Client: The target is the bacterial ribonuclease VapC.

Target sequence: MALLVDTCGWIEWLTDDTLAESFRPYLENIDRLVVPTAIQFELYKWVCRERDSEQALRVIALTEQGRVIPLSTALALYAAELAIEHKLSFADAIIYATARQADVQLVTSDDHFEGLPWVIYFPKKPRGEGPLAD

Starting minibinder: QIKFSDLRFRLFSVSSKRNKKKSKAKIPRAIKKLNEAVAGPDDEQAKRYARVVYYLAKSNGGKIEDFLKSKNVSDKAYELFEKVIKEKEEEDR

Folding the sequences together gives this model.
């Protein structure tokens, strides 16, 4: 029912990229989403870089419709355990821990989550580049 | 190259039309966060969050007046939010 859409899913939807259709059903009901402040950080930083801070604040306002969860001490310690167990980066561990603590599935196209429990994974689609595109 | 599309904000508007009762809970929470931000030491953070609240209020059917009428808005938050409204009106001119 409730879900956590990873940063990559927000960006796919906002930019109408190759996976936008895959993420659309989850992002049409933002009020049902769990949003870690770590994802707000990543979205704000990315939109500021790619557009401007005003558009970034519009995206943050969208995320405020969901259940925003800040990084608490308890969540941080849990995330550290998951990072060790699953060899996740700092940001990925916080995102995954937030999903697990909220008892929701994580929806992502980041292959670092592929195969982990309670993850809905959409593999990235190539844009049809030649053999030099990796 | 990743392109940012304004069309995605249209879905935001459609969703807000269906979020009547749930939106009421979100507005008091936003007021509390704004009051905390203006009471803190970081004026730039307060300005950023005031703009977030502006966009959130607009998404709920453009009921910015309801936010200003709330009893729980501190004097500092009220003054800051009025500045944001003025800035947005000039940008939309």

Consultant: Every structure and binding outcome here is a computational prediction, and none comes from an assay.

Client: What happens with Tyr55→Phe and Leu56→Thr in the binder?

Consultant: The pair is predicted to impair binding. In helix 3, Tyr55 hydrogen-bonds to target Glu54 and Arg58 and lies against Leu57, while binder Leu56 grazes target Ala61 and Gln65. The mutant cannot be placed reliably. Phenylalanine lacks the bonding hydroxyl and threonine suits helices less well, so either could be responsible.

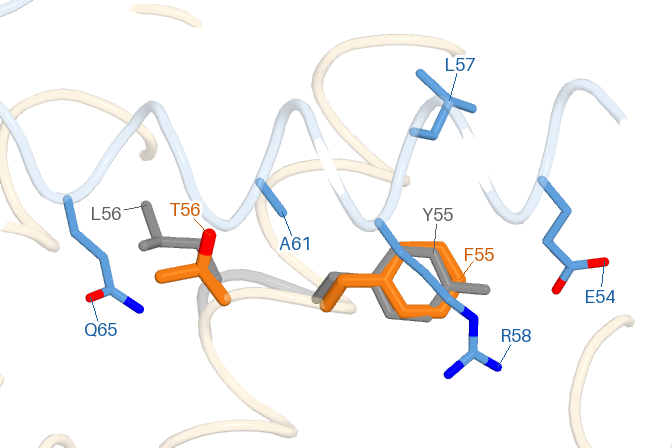
Tyr55→Phe and Leu56→Thr near target Glu54, Arg58 and Ala61, with old side chains gray, new ones orange and target residues blue. Dashes in these pictures mark polar contacts in a single prediction; some don't hold up in repeat predictions, and the text doesn't count them.

Client: What about Arg10→Lys with Lys26→Arg?

Consultant: Predicted binding is about the same, so the parent sequence stays. In helix 1, Lys10 meets target Trp13, where arginine had no steady partner. In helix 2, Arg26 repeats lysine's packing and hydrogen bond to the backbone of target Gln65.

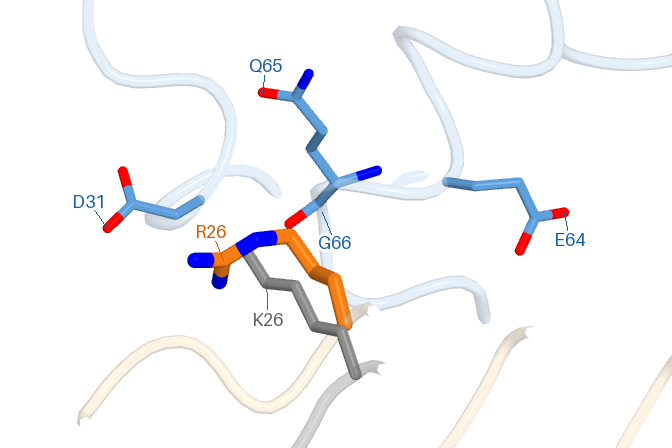
Lys26→Arg beside target Asp31, Glu64, Gln65 and Gly66.

Client: And Arg18→Leu?

Consultant: There is no clear predicted gain or loss. Neither side chain at this helix 1 position holds a target contact. The pose shifts, and binder Phe4 leaves target Gln55 while binder Lys26 loses its hydrogen bond, apparently at little cost.

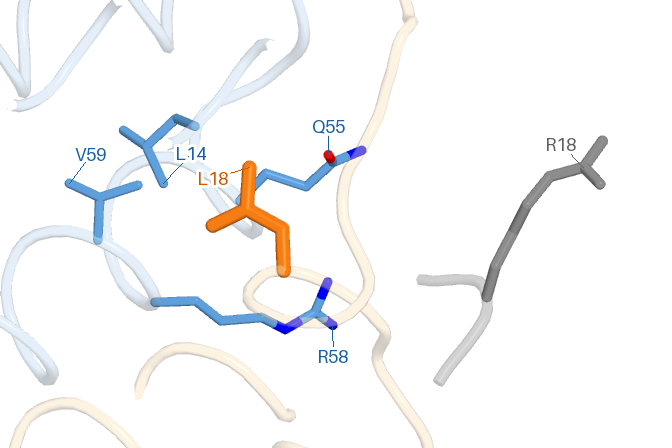
Arg18→Leu with target Leu14, Gln55 and Arg58, the old binder overlaid on the new pose.

Client: How do Lys3→Ser, Phe4→Leu and Asp6→Lys fare?

Consultant: They leave predicted binding roughly level and are not kept. In the opening loop, position 4 trades packing against target Arg51 and Gln55 for Glu50 and a backbone hydrogen bond to Arg51. Binder Ser3 and Lys6 have no steady partners, and the shifted pose gives up polar links to target Asp31 and Gln65.

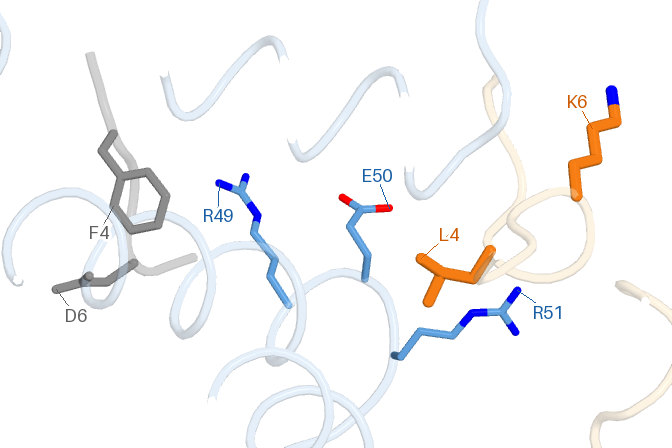
Phe4→Leu and Asp6→Lys near target Arg49, Glu50 and Arg51, the old binder overlaid on the new pose.

Client: What do Phe4→His and Ser15→Glu do?

Consultant: The modelled interface improves, and this mutant becomes the parent sequence. His4 retains packing against target Arg51 but not Gln55. In helix 1, Glu15 forms a salt bridge with target Arg58, where serine had no partner, and binder Tyr49 now engages target Glu64. Pairing opposite charges plausibly helps, though neither edit is isolated.

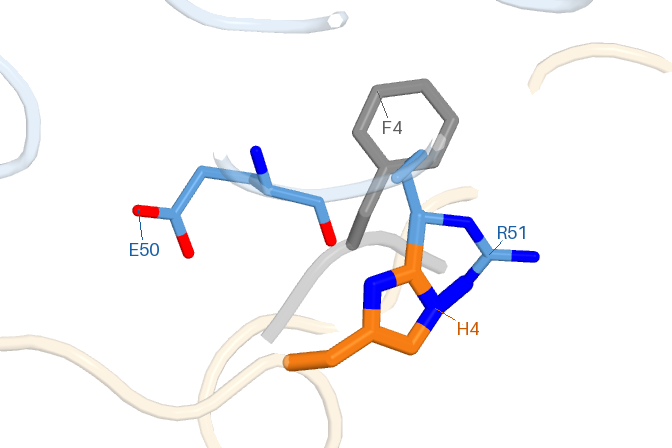
Phe4→His near target Glu50 and Arg51, the old binder overlaid on the new pose.

Client: What about Lys3→Arg, Arg10→Tyr and Glu15→Arg?

Consultant: They bring a predicted loss. In this parent sequence, Arg10 bonds to the backbone of target Trp13 and Leu14 and pairs with Asp16; tyrosine keeps none of that. Reversing the charge at 15 removes the bridge to target Arg58. The binder moves, and Arg3's new bridge to target Asp17 apparently cannot compensate.

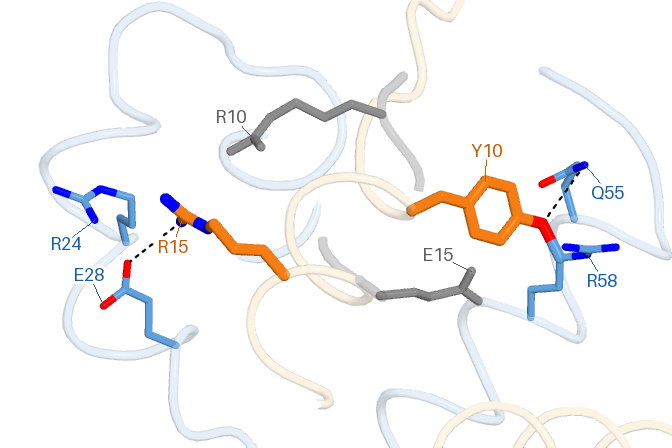
Arg10→Tyr and Glu15→Arg with target Arg24, Glu28 and Arg58, the old binder overlaid on the new pose.

Client: And Arg10→Lys with Leu56→Pro?

Consultant: The predicted loss is large, and no dependable pose emerges. Leu56 only brushes target Ala61, Glu64 and Gln65, but it sits within helix 3, where proline would interrupt backbone hydrogen bonding. That seems the likelier cause, since Lys10 was tolerated earlier.

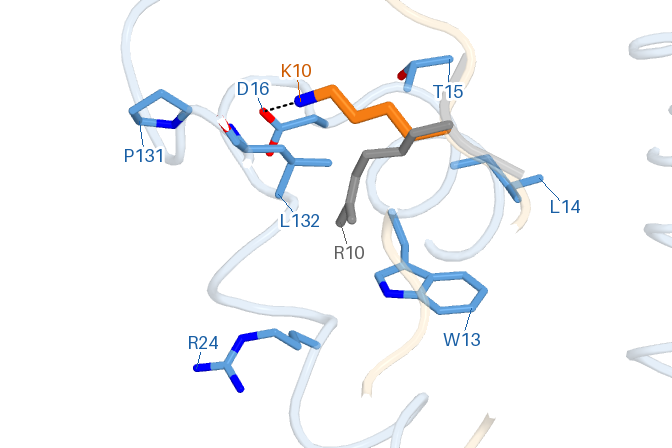
Arg10→Lys beside target Trp13, Leu14 and Asp16.

Client: What comes of Ile2→Leu and Lys26→Arg?

Consultant: Predicted binding hardly changes, and neither edit is kept. Arg26 adds a hydrogen bond to the backbone of target Gln65, while loop position 2 loses a faint contact with target Glu50. An extra hydrogen bond need not make a better design.

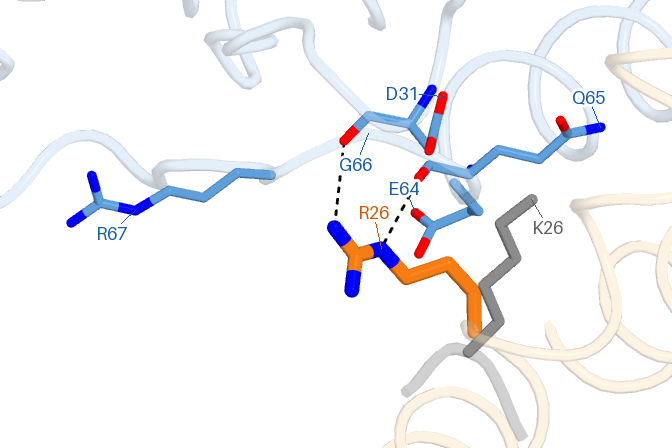
Lys26→Arg near target Asp31, Gln65 and Gly66.

Client: What about Leu56→Phe alone?

Consultant: It is predicted to impair binding. Leucine's light contacts with target Ala61, Glu64 and Gln65 give way to an uncertain pose. This single edit shows that position 56 matters, perhaps because a rigid ring fits poorly there.

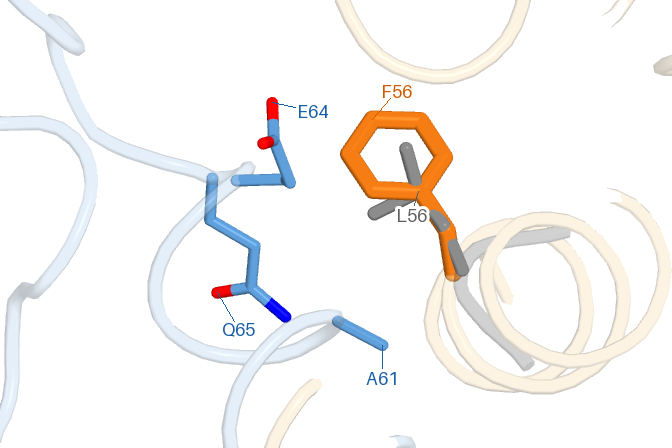
Leu56→Phe beside target Ala61, Glu64 and Gln65.

Client: And Arg18→Ala with Tyr55→Arg?

Consultant: The modelled interface deteriorates sharply, leaving no trustworthy placement. Arg18 has no steady contact to lose, which points toward position 55. Arginine there removes the ring resting on target Glu54, Leu57 and Arg58, and its positive charge may repel that last residue.

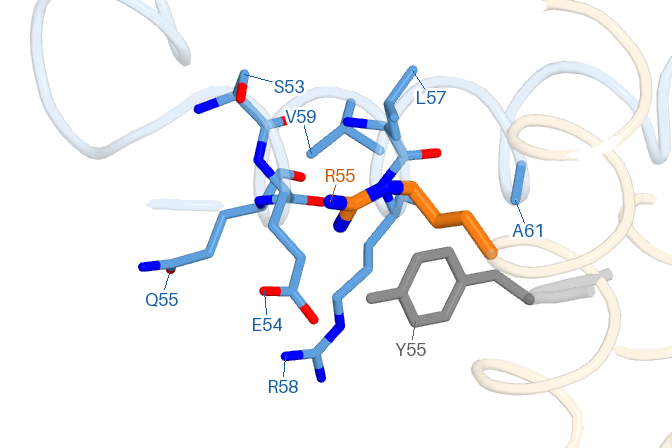
Tyr55→Arg with target Glu54, Leu57 and Arg58, the mutant overlaid on the earlier pose.

Client: How do Arg10→Lys, Lys26→Arg and Arg48→Lys fare?

Consultant: They give a predicted gain, and all enter the parent sequence. Arg26, with its multiple hydrogen-bond donors, now reaches the backbone of target Asp31, Gln65 and Gly66. Binder Lys10 keeps the bridge to target Asp16, and Lys48 in helix 3 loosens contact with target Leu57. Binder Arg18 also engages target Glu28 and Ile30. The backbone bonds may help, but the first two edits were neutral in the starting design, so no single edit earns the credit.

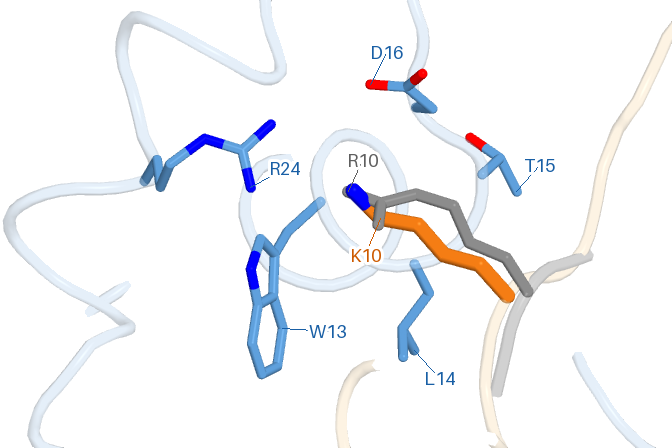
Arg10→Lys near target Trp13, Leu14, Asp16 and Arg24.

Client: What do Arg51→Lys and Leu56→Met do?

Consultant: These helix 3 edits are predicted to improve binding, and both carry forward. Lys51 preserves the bridge to target Glu54 and packing against Leu57. Binder Met56 rests on target Ala61 and Glu64, where leucine met Glu64 and Gln65, while binder Lys10 swaps target Asp16 for Trp13. Flexible methionine may fit this surface better, although its effect is not isolated.

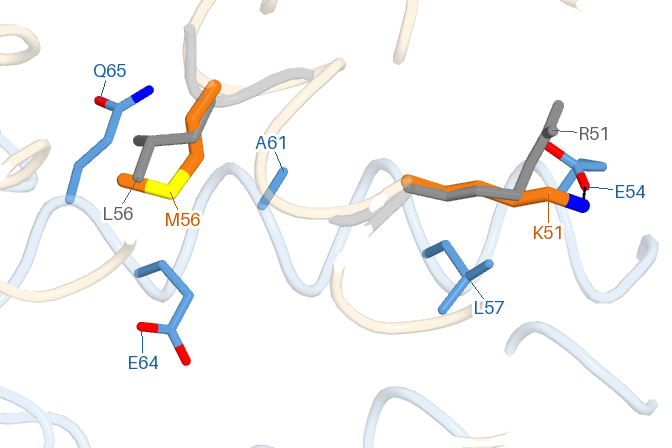
Leu56→Met and Arg51→Lys with target Glu54, Leu57, Ala61 and Glu64.

Client: And Leu11→Lys?

Consultant: Predicted binding stays about level, so leucine remains. From helix 1, Leu11 nestles against target Gln55, Arg58, Val59 and Leu62; lysine only skims other residues. The pose shifts, and new packing by binder Ile2 and Phe12 against target Trp46 may offset the loss.

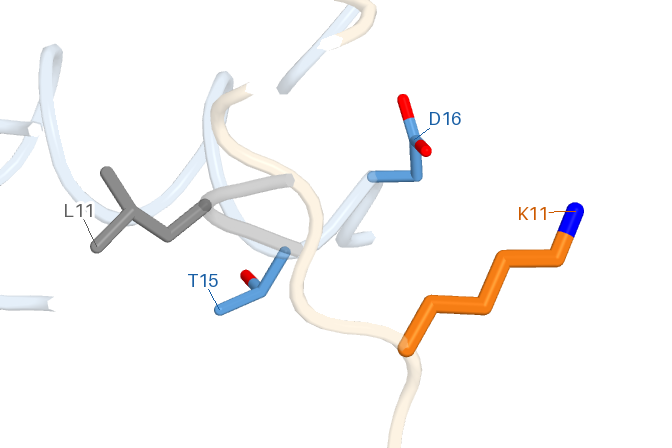
Leu11→Lys near target Thr15 and Asp16, the old binder overlaid on the new pose.

Client: What about His4→Thr with Val14→Ala?

Consultant: The result is a predicted loss. His4 merely grazes target Glu50, whereas Val14 in helix 1 sits against target Trp13 and Leu62. Neither replacement holds a contact, and as the binder moves, its Lys10 loses packing too. Alanine may be too small for that hydrophobic patch.

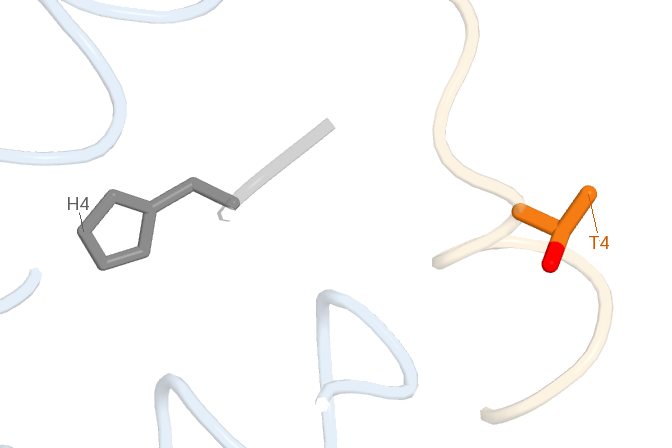
His4→Thr, the old binder overlaid on the new pose, with no target residue close enough to draw.

Client: How about Arg18→Glu and Met56→Tyr?

Consultant: With these, the modelled interface deteriorates. Glu18 loses arginine's hydrogen bonds to target Glu28 and Gln65 and its packing against Ile30. Binder Tyr56 meets target Glu64 and Gln65 but leaves Ala61, and binder Tyr49 releases target Glu64. Both an acid near acidic residues and another ring at 56 could contribute.

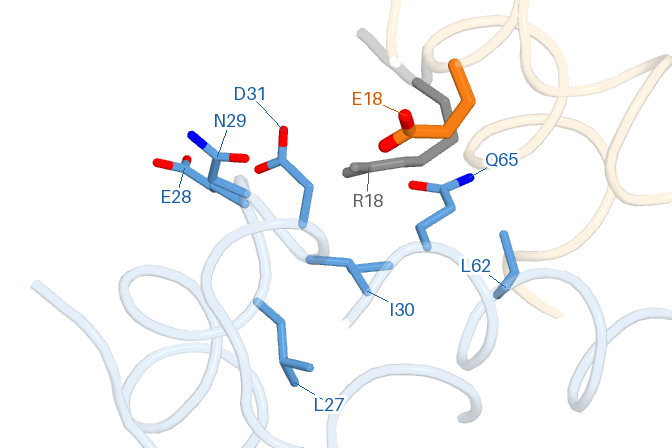
Arg18→Glu among target Glu28, Ile30, Asp31 and Gln65.

Client: And Phe9→Tyr?

Consultant: It yields a predicted gain and is kept. In helix 1, Phe9 leans on target Arg51, yet tyrosine has no steady partner, so its own contacts do not explain the result. The benefit may be indirect: binder Leu7, Arg8 and Lys10 gain contacts with target Val47, Gln55 and Asp16, respectively.

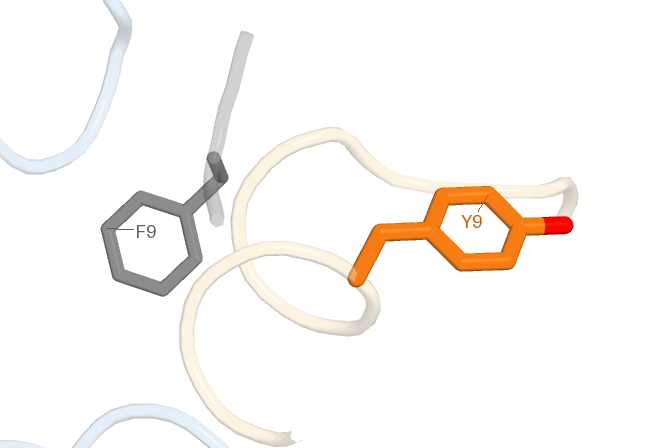
Phe9→Tyr, the old binder overlaid on the new pose, with no target residue close enough to draw.

Client: Which design is best overall?

Consultant: That last mutant, with a large predicted gain over the start and a confidently modelled interface. It carries Phe4→His, Phe9→Tyr, Arg10→Lys, Ser15→Glu, Lys26→Arg, Arg48→Lys, Arg51→Lys and Leu56→Met.

Final sequence: QIKHSDLRYKLFSVESKRNKKKSKARIPRAIKKLNEAVAGPDDEQAKKYAKVVYYMAKSNGGKIEDFLKSKNVSDKAYELFEKVIKEKEEEDR

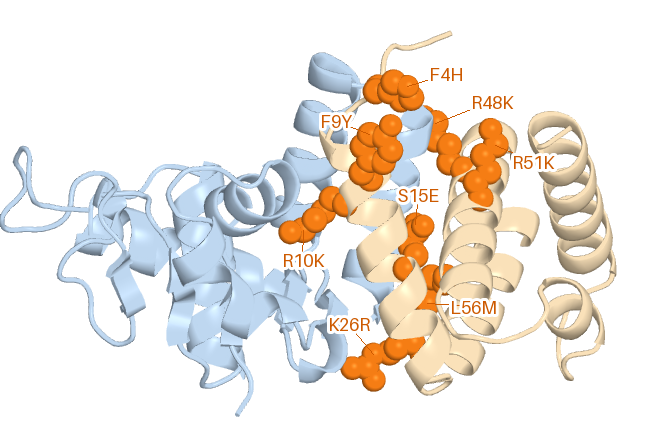
The final complex, target pale blue and binder pale orange, with side chains that differ from the start as orange spheres.

Client: What does this target want from a binder?

Consultant: The predictions favor hydrophobic packing bordered by matched polar groups. On binder helix 3, Val52, Tyr55 and a flexible Met56 cover the patch around target Leu57 and Ala61, with tyrosine also bonding to target Glu54. On helix 1, they favor nonpolar Leu7 and Val14, a basic residue at 10 for target Asp16, and an acid at 15 for target Arg58. Binder Arg18, Arg26 and Tyr49 supply polar partners around target Asp31, Glu64 and Gln65.

They disfavor phenylalanine at binder position 56. Combined edits also suggest avoiding proline, threonine or tyrosine there, replacing Tyr55, shrinking Val14, putting tyrosine at 10, or reversing the charge at 15 or 18.